# Fitting a nanobody to the helical surface of endonuclease III

A protein surface that mixes greasy and charged side chains poses a chemical problem: a binder must cover the first kind without stripping water from the second, unless it offers a polar partner in exchange. Here the surface is a largely helical piece of endonuclease III from Xanthobacteraceae, and the binder is a 121-residue nanobody.

Target sequence: MVTKRAQEICAVLVRLAAPDLSPKQLFDAVRQEFPDATRKEIVRAAFLAVITTADADCNKARKLQSFALAERPVAGTEI

Starting nanobody: EVQLVESGGGLVQAGGFLRLSCELRGSTFSNYITAWFRQAPGKEREFVAGMTSLGDTFEFVKGRFTISRDNAKSTVYLQMSSLKPEDTAIYFCARYEFRSGGSGSSDRLYWGRGTQVTVSS

The predicted pose of the binder on its target:
């Protein structure tokens, strides 16, 4: 079962991702709505968002994938 | 032609286990996401698990479903354990390829035909 929290973060990412928003700006915008979300949690939701937007908006899917890779935790590091 | 071929579905009693396979044929692109979705009758398609080409995994049925891969066989697996009747669904493999060229218009999304999993009580 997909959790309600993961779906909510995914929906926010799909709504906010835009060509003029940097990865940091997008991350901060998500943290404003989910102040206790970890970087790992947000990145996982971003990969879910890639898959869910791929057919409808391939440019947004690429933006979300780039965001997820830019924000992915280095091994052994988490927020 | 790119194909995703699912197998491993079937009828199983509650508490049992199954391993689903998704074999990729025809593509060698290196930047992708592979995912499992499921769809029960009358319900929306639901994300179950995913894996990036870098090996990061995302599993939404925590503690019961695990995604893995065997690159030599070009195959991604979904190991399902402690199965419940609510897990009954058609399970689809999907692959999204992020192709070079800079624009998302060259990216490709592929779906398998699905494999039925039925969990009886």
């Amino acid at each position: 079962m997909v959790t309600k929290r993961a779906q909510e973060i995914c929906a926010v990412l799909v709504r906010l991702a835009a060509p003029d928003l940097s990865p940091k700006q997008l991350f901060d915008a998500v943290r404003q709505e989910f102040p206790d979300a970890t970087r790992k949690e947000i990145v996982r939701a971003a990969f879910l968002a890639v898959i869910t937007t791929a057919d409808a908006d391939c440019n947004k899917a690429r933006k979300l994938q780039s965001f997820a890779l830019a924000e992915r935790p280095v091994a052994g590091t988490e927020i | 032609e790119v194909q995703l071929v699912e197998s491993g579905g079937g009828l199983v009693q509650a508490g049992g286990f199954l391993r689903l396979s998704c074999e990729l044929r025809g593509s060698t692109f290196s930047n992708y996401i592979t995912a499992w979705f499921r769809q029960a009758p009358g319900k929306e398609r639901e994300f179950v698990a995913g894996m990036t080409s870098l090996g990061d995994t995302f599993e939404f049925v925590k503690g019961r479903f695990t995604i893995s891969r065997d690159n030599a066989k070009s195959t991604v697996y979904l190991q399902m354990s402690s199965l419940k009747p609510e897990d009954t669904a058609i399970y689809f493999c999907a692959r999204y390829e992020f192709r070079s060229g800079g624009s998302g218009s060259s990216d490709r999304l592929y779906w398998g035909r699905g494999t039925q999993v039925t969990v009886s009580s």

Structures and outcomes alike are computed, not measured, with each mutation judged by how a predicted interface scores. Numbering is sequential along each chain and follows no antibody scheme. The starting design, which has no reliably placed pose, is the first running best.

## N31L

This mutation swaps a CDR1 amide for a hydrophobic side chain, at a position with no contacts we can yet assign. The score is essentially indifferent. The pose stays uncertain, and we keep the starting design.

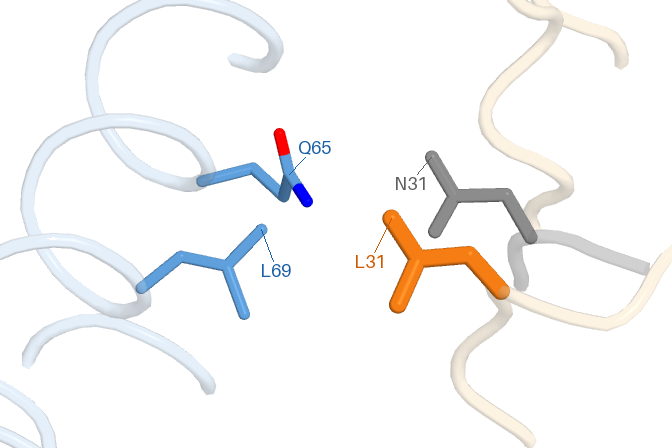
N31L near target Q65 and L69, with the old side chain gray, the new one orange and target residues blue. These views use one predicted model apiece and draw its polar contacts as dashes; the text counts only contacts that most of the models share.

## I33V, S103N and G104L

One mutation shortens a CDR1 side chain and two add bulk to CDR3, again without known contacts. The calculation disfavors the variant. With neither structure dependably docked, there is no structural explanation to offer.

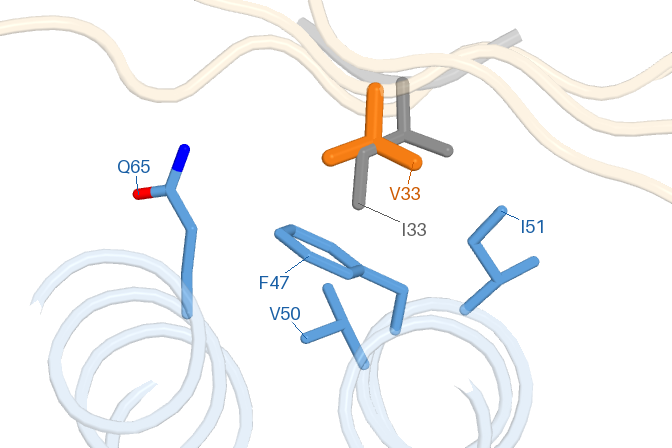
I33V with target F47, V50, I51 and Q65.

## Y96R

Near the start of CDR3, a tyrosine with no assignable partner becomes arginine. The variant is superior by the score and becomes the running best.

Now we have a pose to read. Binder R96 forms a salt bridge with target D55, hydrogen-bonds to the backbone of target V50 and T53, and packs against V50 and A61. This is where a target helix runs into a loop, and such places often expose carbonyl oxygens. Arginine probably suits it because its guanidinium can serve several acceptors while its stem covers nonpolar surface.

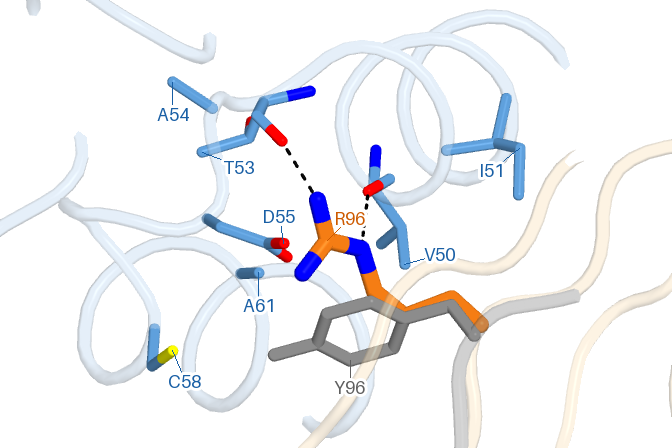
Y96R with target V50, I51, T53, A54, D55 and A61.

## D56N, F58Y and E59D

All three lie in CDR2. Binder D56 packs and pairs with target R72, F58 rests on target R44 and F47, and E59 grazes R44. Together the mutations are expected to hurt, and the pose becomes unreliable. Neutralizing the aspartate is a plausible cause, but we cannot separate it from the other two.

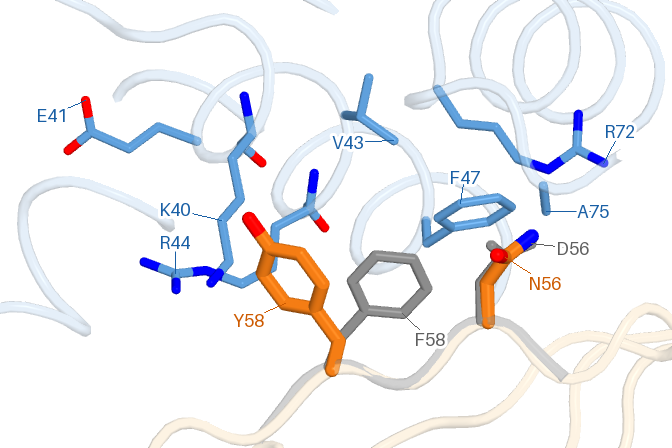
F58Y and D56N laid onto the earlier pose, with target R44, F47 and R72.

## D107E

Binder D107, in CDR3, makes a salt bridge with target R62, and glutamate keeps its charge while adding a methylene. This variant is inferior by the score. It no longer docks convincingly, which suggests that the carboxylate's reach matters as well as its charge.

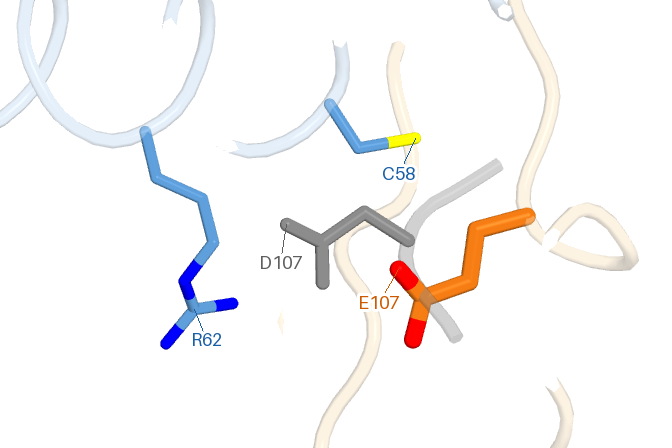
D107E with target C58 and R62.

## F29S, R99Y and D107N

Binder F29, in CDR1, has no persistent contact. In CDR3, the backbone of R99 hydrogen-bonds to target R62, the arginine that D107 pairs with. The combination is disfavored by the calculation.

S29 stays out of contact, Y99 only brushes target R62, and N107 lightly touches target C58 and A61. Binder I33 gains packing on target I51, but giving up both polar links to R62 probably costs more.

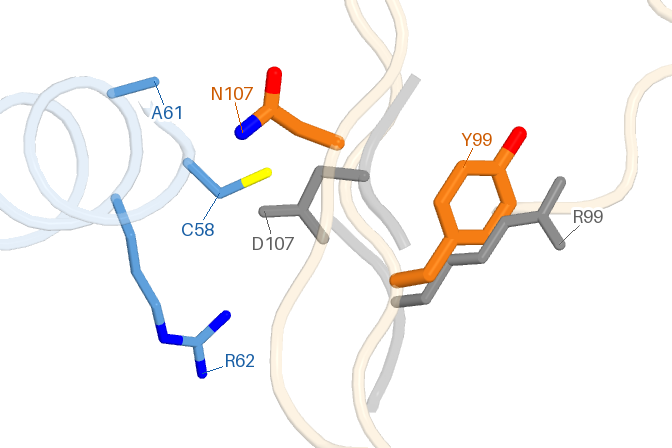
D107N and R99Y with target C58, A61 and R62.

## T52N, R96S and G104L

Binder T52, in CDR2, lies against target F47. R96 holds the helix end and target D55, while G104 skims target C58, N59 and R62. The calculation strongly disfavors this variant, and no trustworthy pose remains. Serine cannot span the arginine's partners, making it the obvious suspect, though the other mutations may contribute.

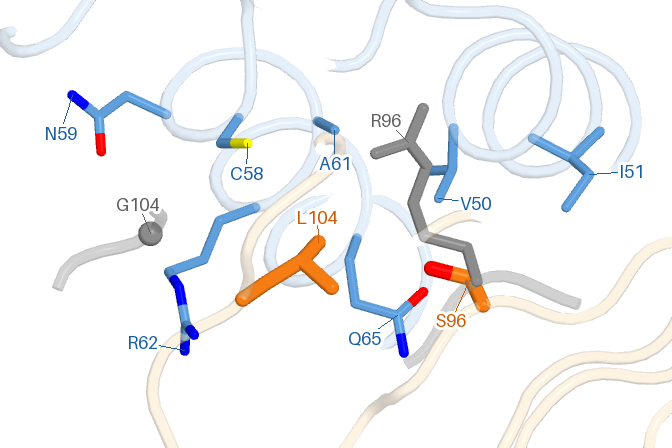
R96S and G104L laid onto the earlier pose, with target V50, I51, C58, N59, A61 and R62.

## R96K

Lysine alone replaces the binder arginine that engages target V50, T53, D55 and A61. The mutation is expected to hurt, and the docking turns uncertain. Positive charge is apparently not enough: one ammonium group probably cannot reproduce the flat spread of hydrogen-bond donors on a guanidinium.

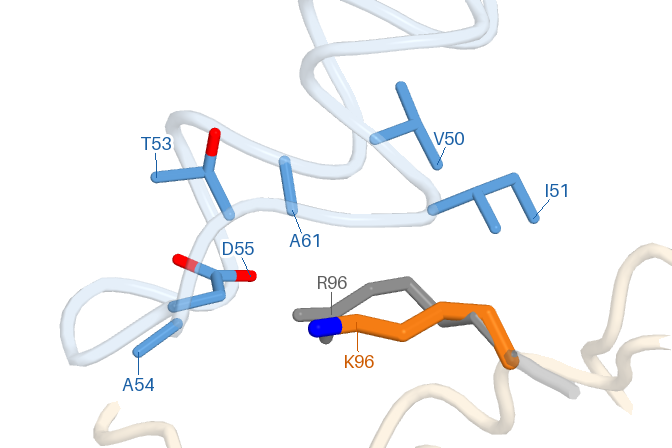
R96K with target V50, I51, T53, A54, D55 and A61.

## T52D, S105G and D107S

Binder T52 packs against target F47, S105 just reaches target C58, and D107 pairs with target R62. By the score, the variant is inferior.

D52 still sits on the target phenylalanine, G105 makes glancing contacts, and S107 settles against target C58. The salt bridge is gone, and binder R96 loses its packing on target A61. Either loss could matter, as could placing an acid against an aromatic face.

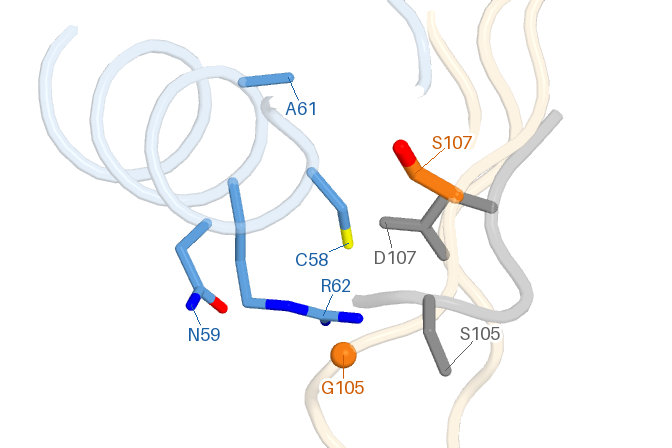
D107S and S105G with target C58, N59, A61 and R62.

## L54W

Binder L54, in CDR2, makes only slight contact with target L69 and R72, and tryptophan offers much more surface. The calculation disfavors the swap. No dependable pose results, perhaps because the rigid indole does not fit where leucine does.

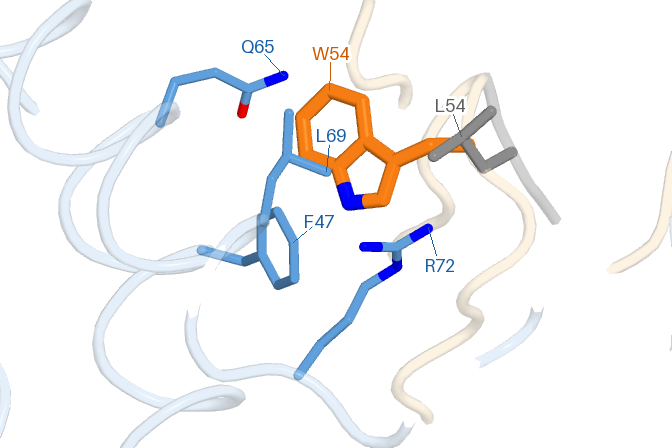
L54W laid onto the earlier pose, with target F47, Q65, L69 and R72.

## D56V

Valine replaces the binder aspartate that lies against target R72 and balances its charge. This is expected to hurt badly, and the model can no longer place the nanobody with confidence. In this arrangement of CDR2, a branched hydrophobe is probably a poor neighbor for the target arginine.

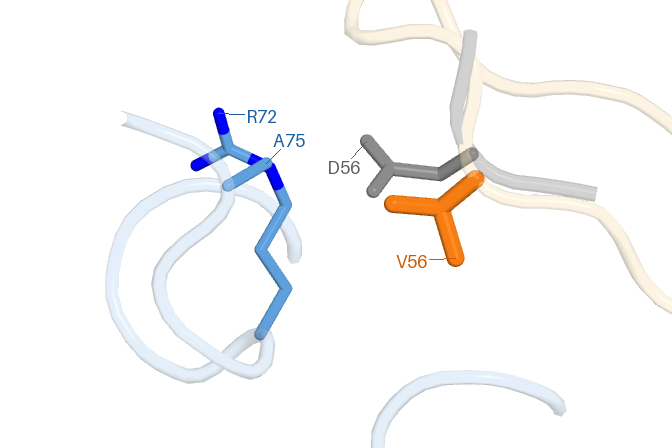
D56V laid onto the earlier pose, with target R72 and A75.

## T57P, R99Y and G101S

Neither binder T57, in CDR2, nor G101, in CDR3, has a lasting target contact, while R99 uses its backbone to hydrogen-bond to target R62. The variant is far superior by the score and becomes the running best.

P57 and S101 also stay off the target, and Y99 keeps the backbone bond. The differences appear elsewhere. Binder I33 gains packing on target I51, framework V48 meets target M1, and binder S53 hydrogen-bonds to target Q65 in place of N31. Binder D56 lets go of target R72, and R96 loses its packing on target V50.

Proline and serine may restrict the loops usefully, and tyrosine removes a positive charge near target R62. No mutation is isolated, however, and R99Y has already appeared in a disfavored variant, so the credit belongs to the set.

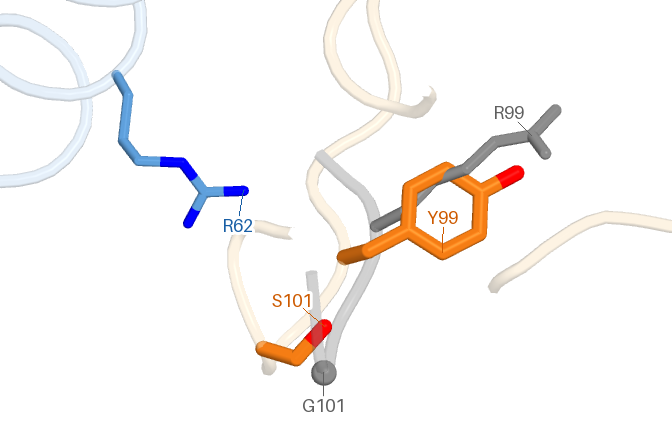
R99Y and G101S with target R62.

## D56Q, R95N and F98L

Binder D56 now has no steady partner. In CDR3, R95 grazes target I51, and F98 packs across target V50, R62 and Q65. The variant is heavily disfavored by the calculation and loses its defined pose. Removing the ring sacrifices the most visible contact, but either of the other mutations could disturb its loop.

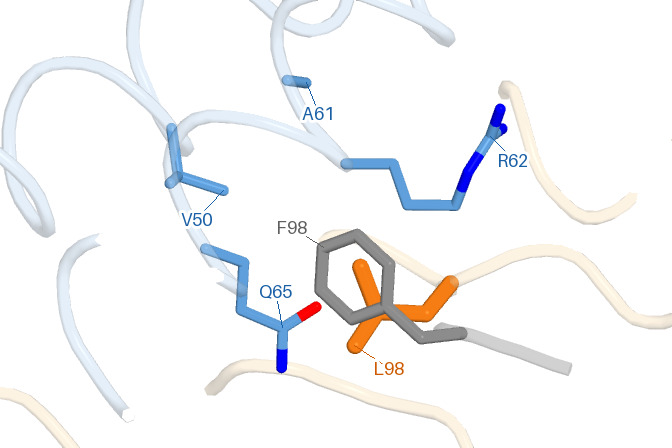
F98L with target V50, A61, R62 and Q65.

## L54Q

In the running best, binder L54 packs against target L69 and R72. Glutamine there is expected to hurt considerably.

Yet the local contacts look good: Q54 keeps both neighbors and hydrogen-bonds to target R72, and binder D56 regains its salt bridge. Across the interface, though, binder R96 loses its bridge to target D55. I read this as a poor trade, with the amide perhaps also suiting target L69 less well than leucine does.

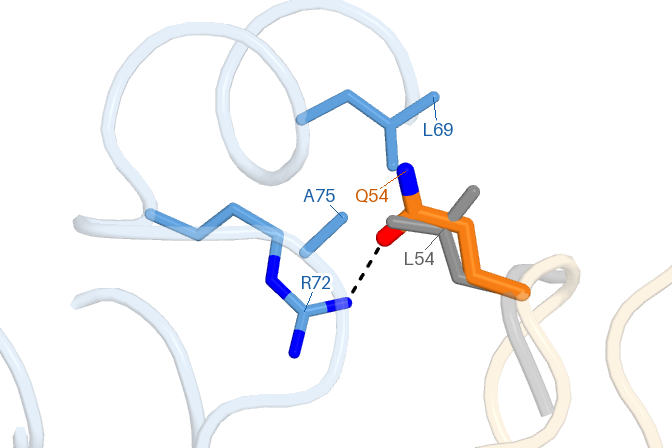
L54Q with target L69, R72 and A75.

## S53A, R96Y and D107N

These mutations replace three polar anchors: binder S53 on target Q65, R96 on target D55 and the nearby backbone, and D107 on target R62. The result is markedly inferior by the score.

A53 makes no lasting contact, N107 hardly reaches target R62, and Y96 merely packs on target V50, A54 and A61. Binder L54, A94 and F98 each lose some packing. Binder L109 picks up target A54 and the D56 salt bridge returns, but these apparently cannot replace the anchors.

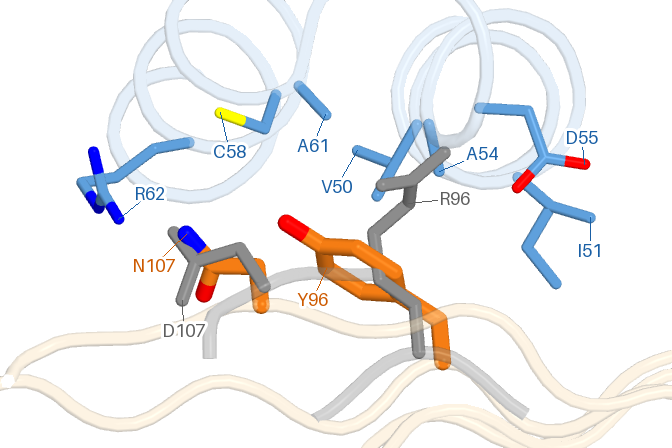
R96Y and D107N with target V50, A54, D55, A61 and R62.

## I33V, T34H and L54Y

In CDR1, binder I33 covers target F47, V50 and I51, and T34 just touches I51. Binder L54 rests on target L69 and R72. The calculation sharply disfavors the variant, leaving no credible pose. Thinning the hydrophobic contact while crowding two other positions could explain it, but the effects cannot be separated.

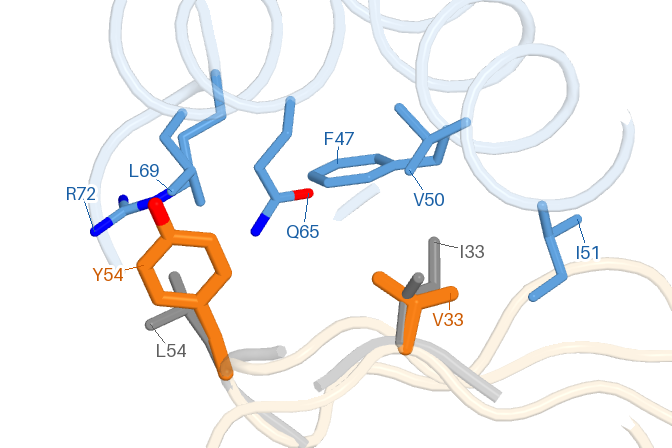
I33V and L54Y laid onto the earlier pose, with target F47, V50, I51, L69 and R72.

## What this target wants

The best design overall carries T57P, Y96R, R99Y and G101S. It is far superior to the start by the score, and its interface is confidently predicted.

Final nanobody: EVQLVESGGGLVQAGGFLRLSCELRGSTFSNYITAWFRQAPGKEREFVAGMTSLGDPFEFVKGRFTISRDNAKSTVYLQMSSLKPEDTAIYFCARREFYSSGSGSSDRLYWGRGTQVTVSS

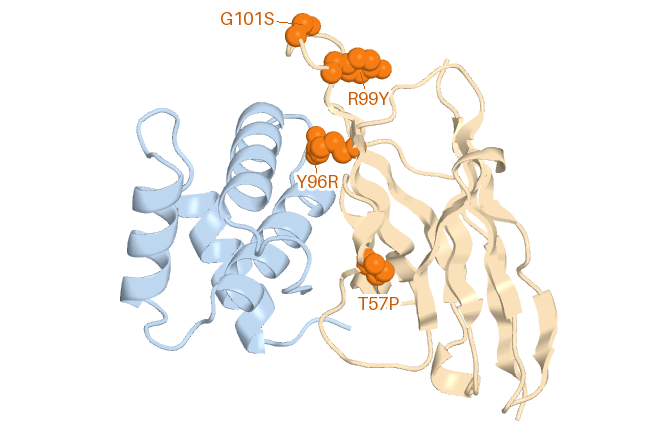
The final complex, with the target pale blue, the binder pale orange and the mutated side chains as orange spheres.

The predictions favor hydrophobic cover for target F47, V50 and I51, supplied by binder I33, F37, T52, F58, A94, F98 and L109. The modelled interface also leans on the framework, although no variant tests this: binder F47, V48, F60, V61 and F65 gather around the target's N-terminus, with F60 reaching target R44, A45 and L48.

Around that core, the predictions favor precisely shaped polar partners. The clearest is arginine at binder position 96, facing target D55 and the backbone of V50 and T53, with binder R108 also pairing with D55. Target R62 takes an aspartate at 107 and a backbone hydrogen bond from 99. Target Q65 takes a serine at 53, and target L69 and R72 take a leucine at 54. P57, Y99 and S101 are best kept together.

For predicted binding, avoid lysine at 96, glutamate at 107, and tryptophan or glutamine at 54. Be wary of replacing binder D56, since every variant that does so fares worse, even once its salt bridge has gone. On this surface, matching a charge or adding a contact appears to count for less than preserving the geometry around target D55 and R62.